Side-chain swaps in a nanobody against a DUF5082 domain

The binder covers a helical surface of a bacterial DUF5082 domain-containing protein, where acidic and basic side chains are interspersed with polar and aliphatic ones. All structures and binding effects described here come from computation, and none has been measured.

Target sequence: MQKKIAKLEQRIKDIKAELTQLGDMRPGSLSTQCRSWGGQYRQLSYTHRGKGHTEYVQDGVKQQVQQELRNYKKFRALTQEWIDTAIQLAKMKVDMQKAQNSKRR

Starting nanobody: QVQLVESGGGLVQPGGSLRLSCVASGFDDDSYRRNWFRQAPGKEREFVAGVYILTGYAYYADSVKGRFTVSRDDAKNTVYLQMNSLKPEDTGVYYCKRDLFDGGGDLWGQGTQVTVSS

This is the structural model for those sequences.
Amino acid sequence: MQKKIAKLEQRIKDIKAELTQLGDMRPGSLSTQCRSWGGQYRQLSYTHRGKGHTEYVQDGVKQQVQQELRNYKKFRALTQEWIDTAIQLAKMKVDMQKAQNSKRR
Amino acid sequence: QVQLVESGGGLVQPGGSLRLSCVASGFDDDSYRRNWFRQAPGKEREFVAGVYILTGYAYYADSVKGRFTVSRDDAKNTVYLQMNSLKPEDTGVYYCKRDLFDGGGDLWGQGTQVTVSS
């Protein structure tokens, strides 16, 4: 039980380290849209404070926007994994406290 | 629409191995975790193993730890379950489940039968 707790604590430390390495981020999805005459353009769609937004994305900044979107997805994944791990860690600490209390009897 | 399709099940002797695949069809950027569950006849589905899609961190039920391994191929949108040292108690229908970041409705595959028998 102590070894499992230490592993979870180390995973949280590793998550924190990964979070500090993230670059600029922005939420959303990038899509290619067709104009009525057949031309194409890229559109970024995102939600902020419950409101939907769309922006045109010029080819010159497409790569930067894609990297920012990837960074945001990783931020979401790392923070949710931290929450999952923290919940598991809290439950294990409670179980360890119960086991120690039983030994005092 | 995103769909999950399991494959790779079959009949195998105790001590044998099988590799299950879970392919996600369709474009789905909202996947958070991919989990494996199993269900023996007359029993509830039980968790087996899973993986965090973007980080690759895998986790396992105690009953399969050391015998089963989860891996992923992000290019194919596929998660694998390698099952080694199979026991009769591993028999059941194996289901793939996708969890979403926002905790939306469950997405389950149709299941693949695994039978471990002499």

Residues are numbered sequentially along each chain, not by an antibody scheme. Every swap is in the binder, and each variant is compared with the parent, the best design up to that point.

In the starting model, binder CDR1 forms salt bridges from Asp29 to target Lys73 and from Arg33 to target Asp84, while its Tyr32 lies against target Gln80 and Asp84. Binder CDR2 meets target Glu81 through Tyr52, Thr55 and Tyr57. In CDR3, Phe101 rests on target Arg76 and Ala77, and Asp102 pairs with that same arginine.

R33K+Y52F scores below the parent. Binder Arg33 and Tyr52 both bond to target Asp84 beforehand, and the variant cannot be placed reliably on the target. Lysine keeps the charge but has less reach than arginine, and phenylalanine lacks the hydrogen-bonding hydroxyl. Weaker pairing with Asp84 is a plausible cause, though neither swap is tested alone.

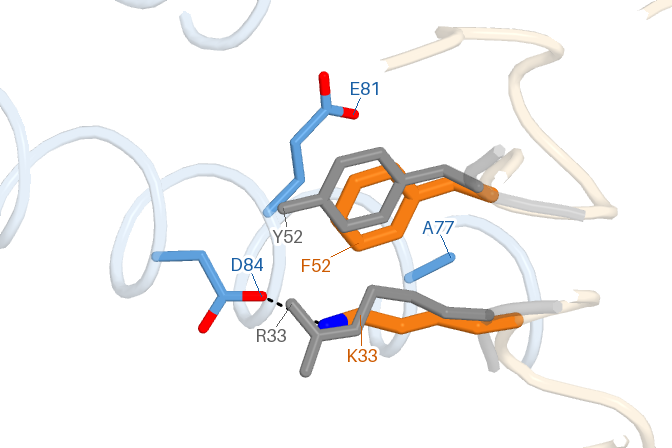
R33K+Y52F near target Ala77, Glu81 and Asp84, with old side chains in gray, new ones in orange and target residues in blue. Each close-up shows one of several predicted models, with close polar atoms joined by dashes; a bond that most other predictions lack is treated as absent in the text.

Y52T leaves predicted binding about unchanged, and the parent is kept. Binder Tyr52 lies against target Glu81 and hydrogen-bonds to Asp84, whereas the shorter threonine only grazes Ala77 and Glu81. Hydrogen bonds from binder Thr55 to target Glu81 and from binder Tyr32 to the target's Gln80 backbone also disappear. The contacts do not explain why this costs so little, but Tyr52 appears dispensable here.

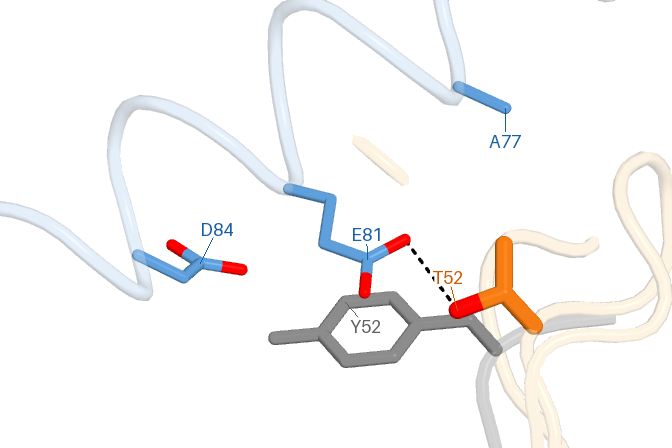
Y52T beside target Ala77, Glu81 and Asp84.

With Y32P, predicted binding is reduced. The binder's tyrosine hydrogen-bonds to target Asp84 and to the backbone of Gln80 and Glu81, and the proline variant has no dependable binding mode. Proline offers neither an aromatic face nor a hydrogen-bond donor, and may also distort CDR1.

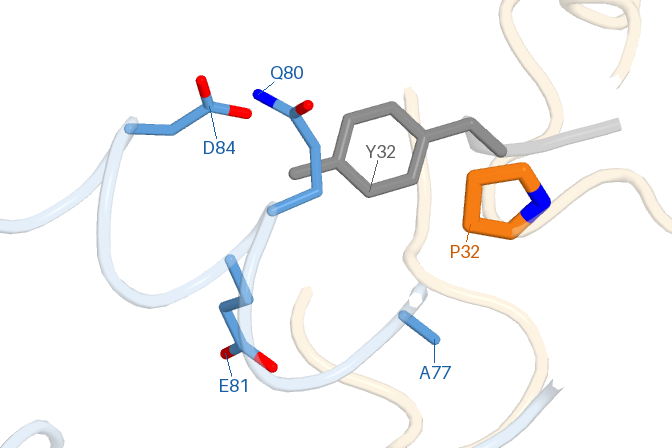
Y32P with target Ala77, Gln80, Glu81 and Asp84.

Y57S scores above the parent and replaces it. In CDR2, a ring lying against target Arg11 and Glu81 gives way to a small hydroxyl side chain that hydrogen-bonds to Glu81. Binder Tyr32 loses its bond to the Glu81 backbone. In this setting, the new bond to the acid may be worth more than the ring's contacts.

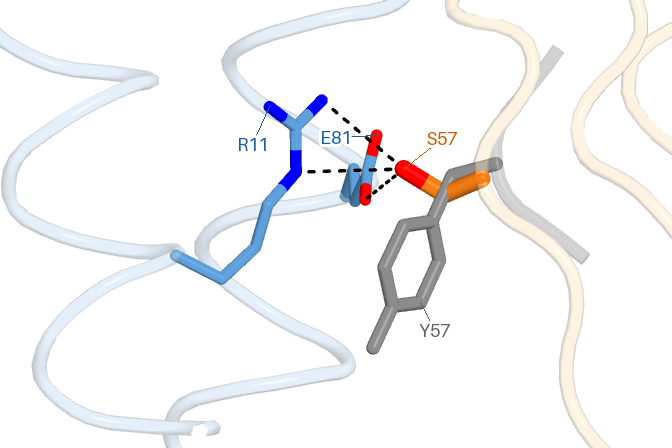
Y57S next to target Arg11 and Glu81.

T55I+D102E scores far below the new parent. Binder Thr55 touches target Ala77 and Leu78 and hydrogen-bonds to Glu81, while binder Asp102 forms a salt bridge with target Arg76. Isoleucine removes the hydroxyl, and glutamate moves the charge farther out. Either could upset the fit, but the modelled complex is too uncertain to show which.

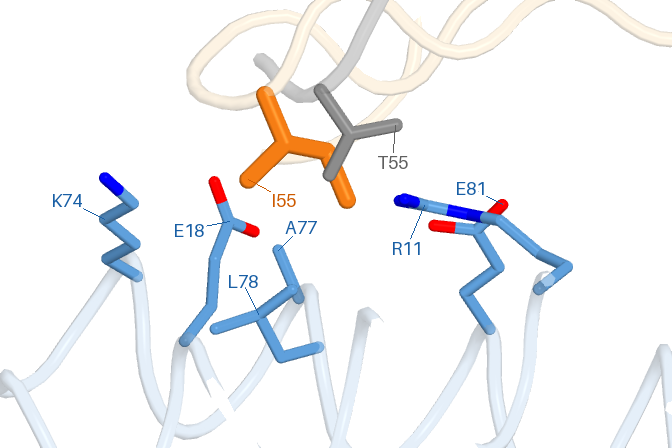
T55I among target Arg11, Glu18, Lys74, Ala77, Leu78 and Glu81.

Predicted binding is also greatly reduced by T55L+D102W. Leucine cannot make the binder's hydrogen bond to target Glu81, and tryptophan cannot make its salt bridge to target Arg76. No trustworthy arrangement emerges, so there is no evidence that the larger hydrophobic side chains find replacement contacts in this parent.

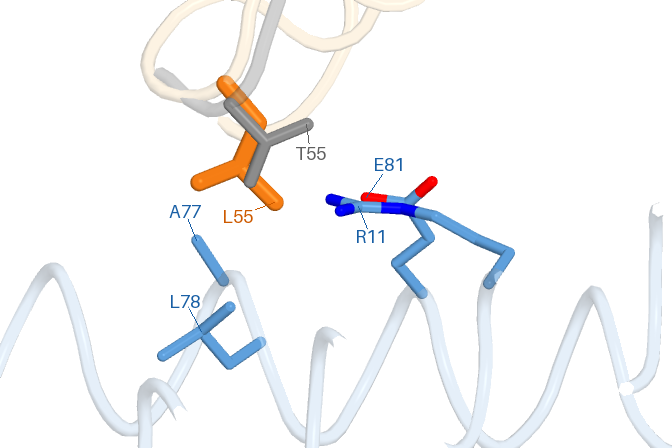
T55L with target Arg11, Ala77, Leu78 and Glu81.

Y32F+R33L+Y52G scores far below the parent. All three original binder residues bond to target Asp84, the tyrosines through hydrogen bonds and the arginine through a salt bridge. None of the new side chains can do so, and the binder's position becomes uncertain. Given that Y52T is tolerated, the losses at 32 and 33 are the likelier causes, although glycine could also loosen CDR2.

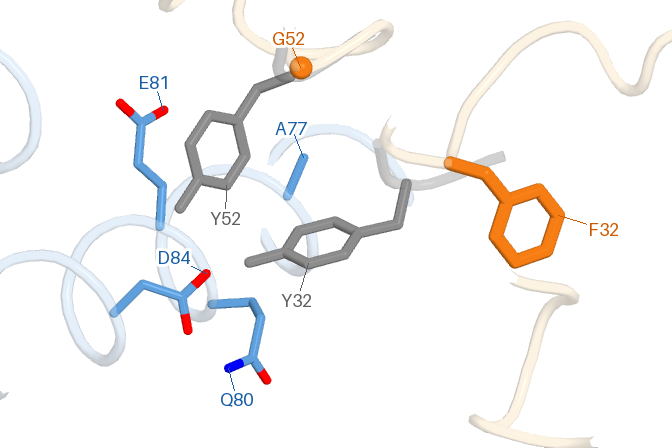
Y32F and Y52G near target Ala77, Gln80, Glu81 and Asp84, with the variant laid onto the parent's pose.

For D30Y+Y32R+S57W, predicted binding is sharply reduced. Binder Asp30 only brushes target Lys73, but Tyr32 bonds to the target at Gln80 and Asp84, and Ser57 at Glu81. Arginine could in principle pair with Asp84, yet the variant finds no convincing placement. Loss of the tyrosine may contribute, as may the added bulk at 30 and 57.

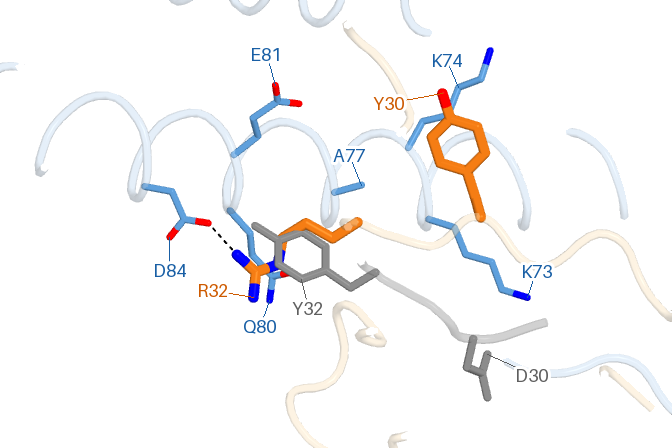
D30Y and Y32R with target Lys73, Lys74, Ala77, Gln80, Glu81 and Asp84.

T55L alone scores below the parent. The binder gives up the threonine hydroxyl that bonds to target Glu81, and the model does not settle on a position for the complex. That bond also vanishes in Y52T at little cost, so its loss may not be the whole explanation. Leucine's larger shape may fit poorly among this parent's other side chains.

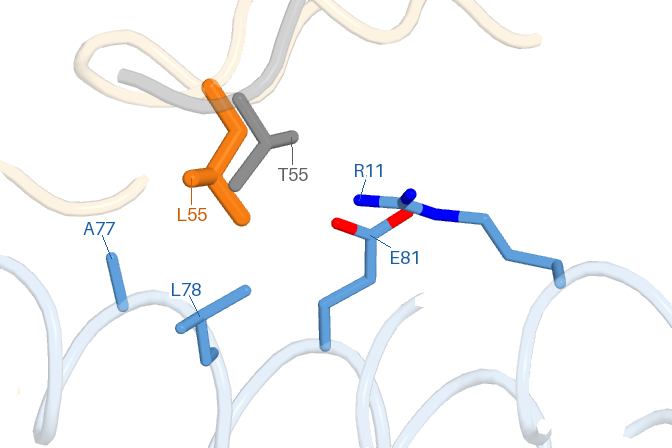
T55L beside target Arg11, Ala77, Leu78 and Glu81.

Y32A+D102G brings a large reduction in predicted binding. The swaps strip away the binder's ring at target Gln80, its hydrogen bonds there and at Asp84, and its salt bridge to target Arg76. Alanine and glycine have little to offer in return, which probably accounts for the poorly defined complex, though their shares cannot be separated.

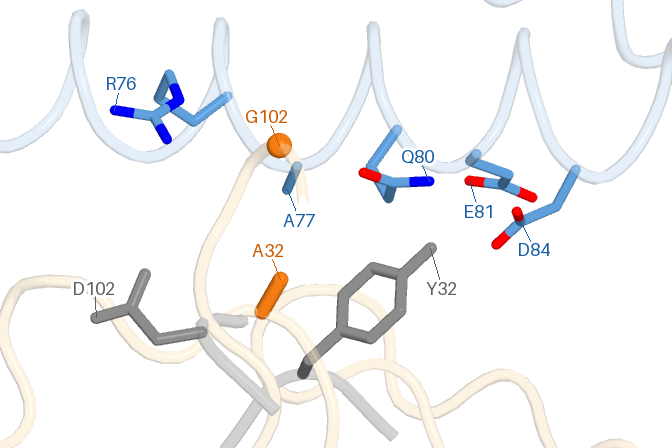
Y32A+D102G near target Arg76, Ala77, Gln80, Glu81 and Asp84.

T55L+S57Y+F101S scores above the parent, and all three swaps are carried forward. Binder Leu55 trades the threonine's hydrogen bond to target Glu81 for contact with Asp14, Ile15 and Glu18, while still touching Leu78. Target Ile15 and Leu78 offer the aliphatic surface that suits leucine. The restored binder Tyr57 lies against target Arg11 instead of bonding to Glu81, and binder Ser101 touches target Arg76 and Ala77 as phenylalanine did.

Nearby, binder Leu54 moves from target Lys73 and Ala77 to Leu78, and binder Tyr32 gains contact with Ala77. Because T55L alone scores below the same parent, leucine seems to need one or both accompanying swaps, perhaps to let the binder sit slightly differently.

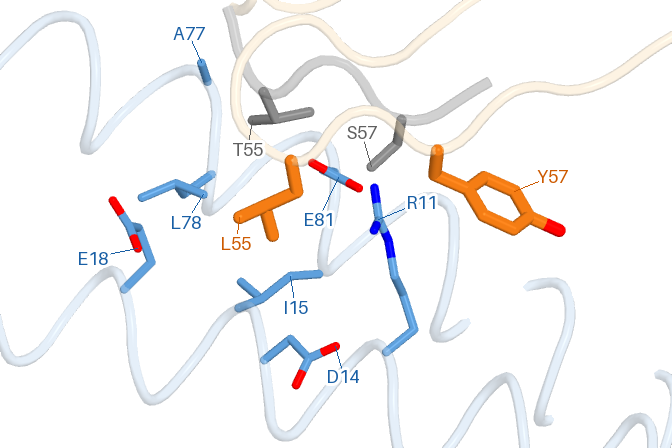
T55L and S57Y with target Arg11, Asp14, Ile15, Glu18, Ala77, Leu78 and Glu81.

With D28E+D102W, predicted binding is improved, and this variant becomes the parent. Binder Asp102 has by now only a marginal contact with target Arg76. Tryptophan instead spreads across target Arg76, Thr79, Gln80 and Ile83 and hydrogen-bonds to Thr79 and the Arg76 backbone, while its own backbone bonds to Gln80. Binder Ser101 shifts from target Arg76 to Gln80, and binder Tyr32 leaves Ala77.

Binder Glu28 merely skims target Lys73, where aspartate had no steady contact. Tryptophan is therefore the likelier source of the gain, although it is not isolated. Its different showing in T55L+D102W suggests that the surrounding residues matter.

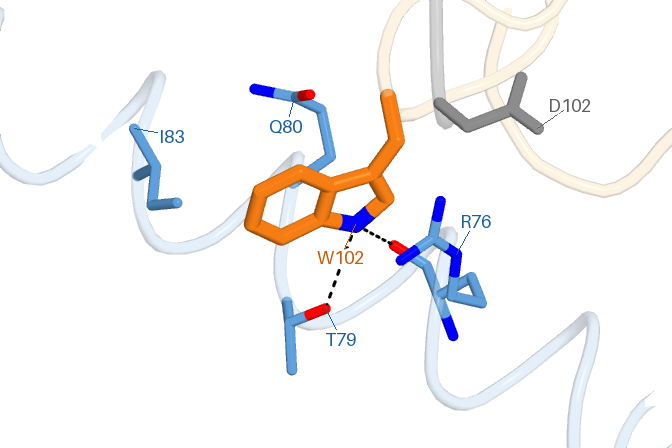
D102W with target Arg76, Thr79, Gln80 and Ile83.

W102I scores far below the parent, with no well-defined complex. Isoleucine is hydrophobic, but it lacks the broad ring with which binder Trp102 spans the target from Arg76 to Ile83, and its side chain cannot donate a hydrogen bond. Hydrophobicity alone appears insufficient at this site.

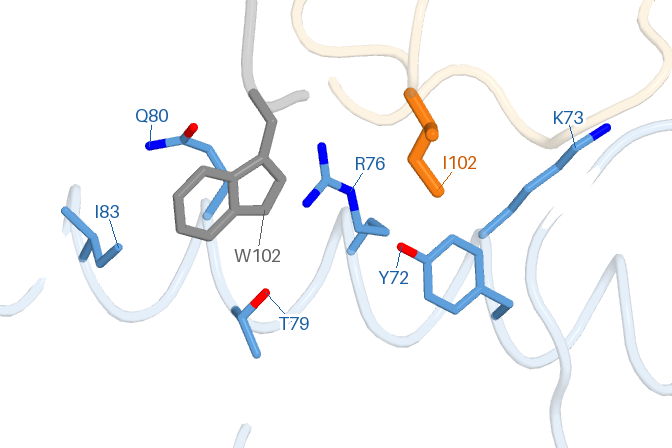
W102I near target Tyr72, Lys73, Arg76, Thr79, Gln80 and Ile83, with the variant laid onto the parent's pose.

S101E strongly reduces predicted binding. Binder Ser101 sits against target Gln80, and with glutamate the placement becomes unreliable. Earlier parents carry the bulkier phenylalanine here, so charge is a more likely problem than size alone, particularly with target Glu81 and Asp84 on the same helix.

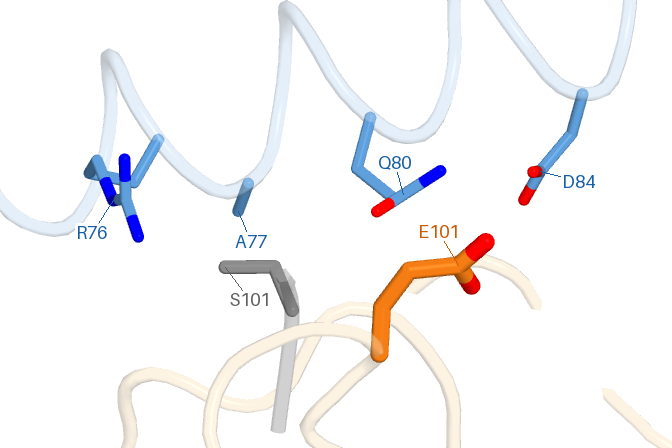
S101E near target Arg76, Ala77, Gln80 and Asp84, with the variant laid onto the parent's pose.

D29N+Y52Q+Y57T scores far below the parent. It neutralizes the binder's acid beside target Lys73 and removes both CDR2 rings, one lying on target Glu81 and Asp84 and the other on Arg11. The model supports no particular new arrangement. Smaller residues at 52 and at 57 are each accepted in the starting design, so the cause may be the combined losses, the change at 29, or a greater reliance on the rings in this parent.

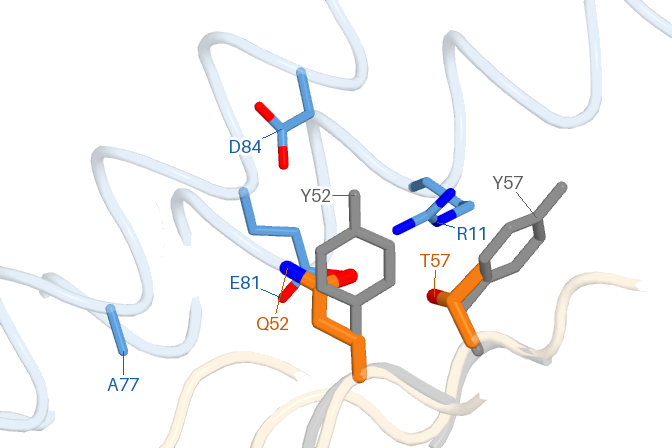
Y52Q and Y57T near target Arg11, Ala77, Glu81 and Asp84, with the variant laid onto the parent's pose.

Under Y32S, predicted binding is greatly reduced. Binder Tyr32 rests against target Gln80 and hydrogen-bonds to Asp84, whereas the serine variant has no clear position on the target. Serine retains a hydroxyl, but is probably too short to deliver it to the acid and has no ring to cover the glutamine.

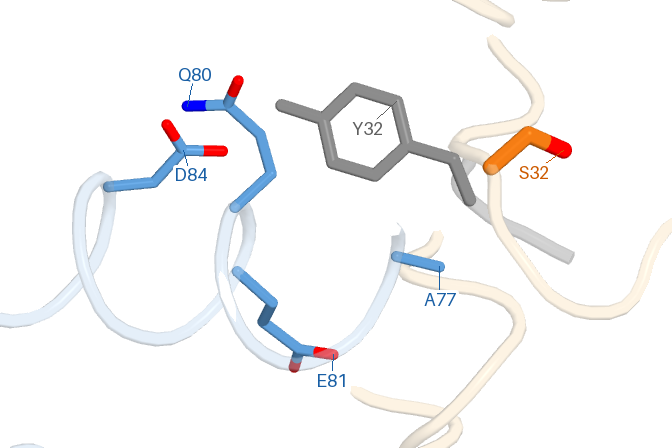
Y32S near target Ala77, Gln80, Glu81 and Asp84, with the variant laid onto the parent's pose.

D29E+Y32F scores far below the parent. Glutamate lengthens the binder's acid at target Lys73, while phenylalanine keeps a ring for target Gln80 but drops the hydroxyl that bonds to Asp84. The complex is again unresolved. Together with Y32S, this suggests that position 32 needs both ring and hydroxyl, though D29E may share the blame.

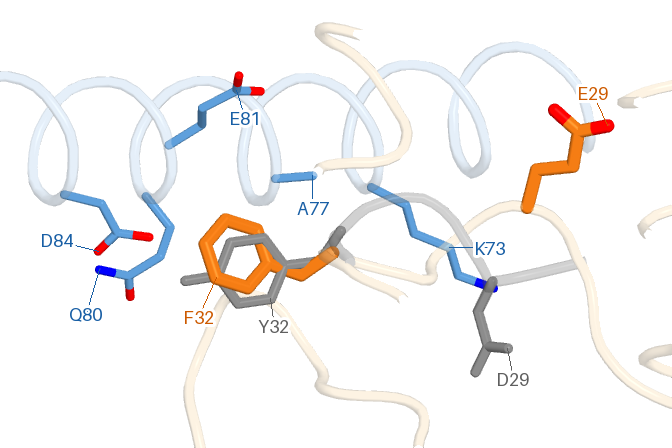
D29E+Y32F near target Lys73, Ala77, Gln80, Glu81 and Asp84, with the variant laid onto the parent's pose.

The best design overall differs from the start by D28E+T55L+F101S+D102W, position 57 having returned to tyrosine. It scores far above the starting nanobody, and its interface is predicted with moderate confidence.

Final nanobody: QVQLVESGGGLVQPGGSLRLSCVASGFEDDSYRRNWFRQAPGKEREFVAGVYILLGYAYYADSVKGRFTVSRDDAKNTVYLQMNSLKPEDTGVYYCKRDLSWGGGDLWGQGTQVTVSS

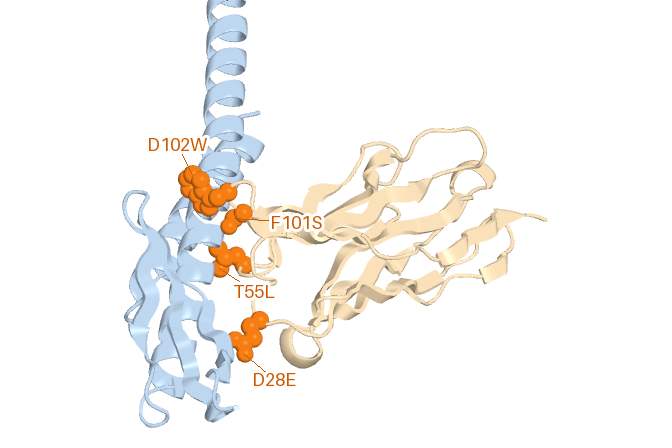
The whole final complex, with the target in pale blue, the binder in pale orange and side chains that differ from the start as orange spheres.

The predictions favor a binder that engages target Gln80 and Asp84 with tyrosine at position 32, since every variant replacing it scores lower. Arg33 supplies a persistent salt bridge to the same acid, although it is never changed alone. At binder position 102 they favor tryptophan, whose broad ring and hydrogen bonding suit the target surface formed by Arg76, Thr79, Gln80 and Ile83. Beside it, position 101 is best kept uncharged, as with serine.

In CDR2, the predictions favor leucines at 54 and 55 against target Leu78, with Leu55 reaching Ile15, but Leu55 is favored only in designs that also carry Tyr57 and Ser101. Alongside Thr55 and Phe101, serine scores above tyrosine at 57. Binder Tyr52 and Asp29 add contacts at target Glu81 and Lys73 respectively, with less evidence that either is required. The changes to avoid are replacing Tyr32, stripping the binder's partners from target Asp84, placing glutamate at 101, exchanging Trp102 for isoleucine, and adding a hydrophobic side chain at 55 without regard to the rest of the interface.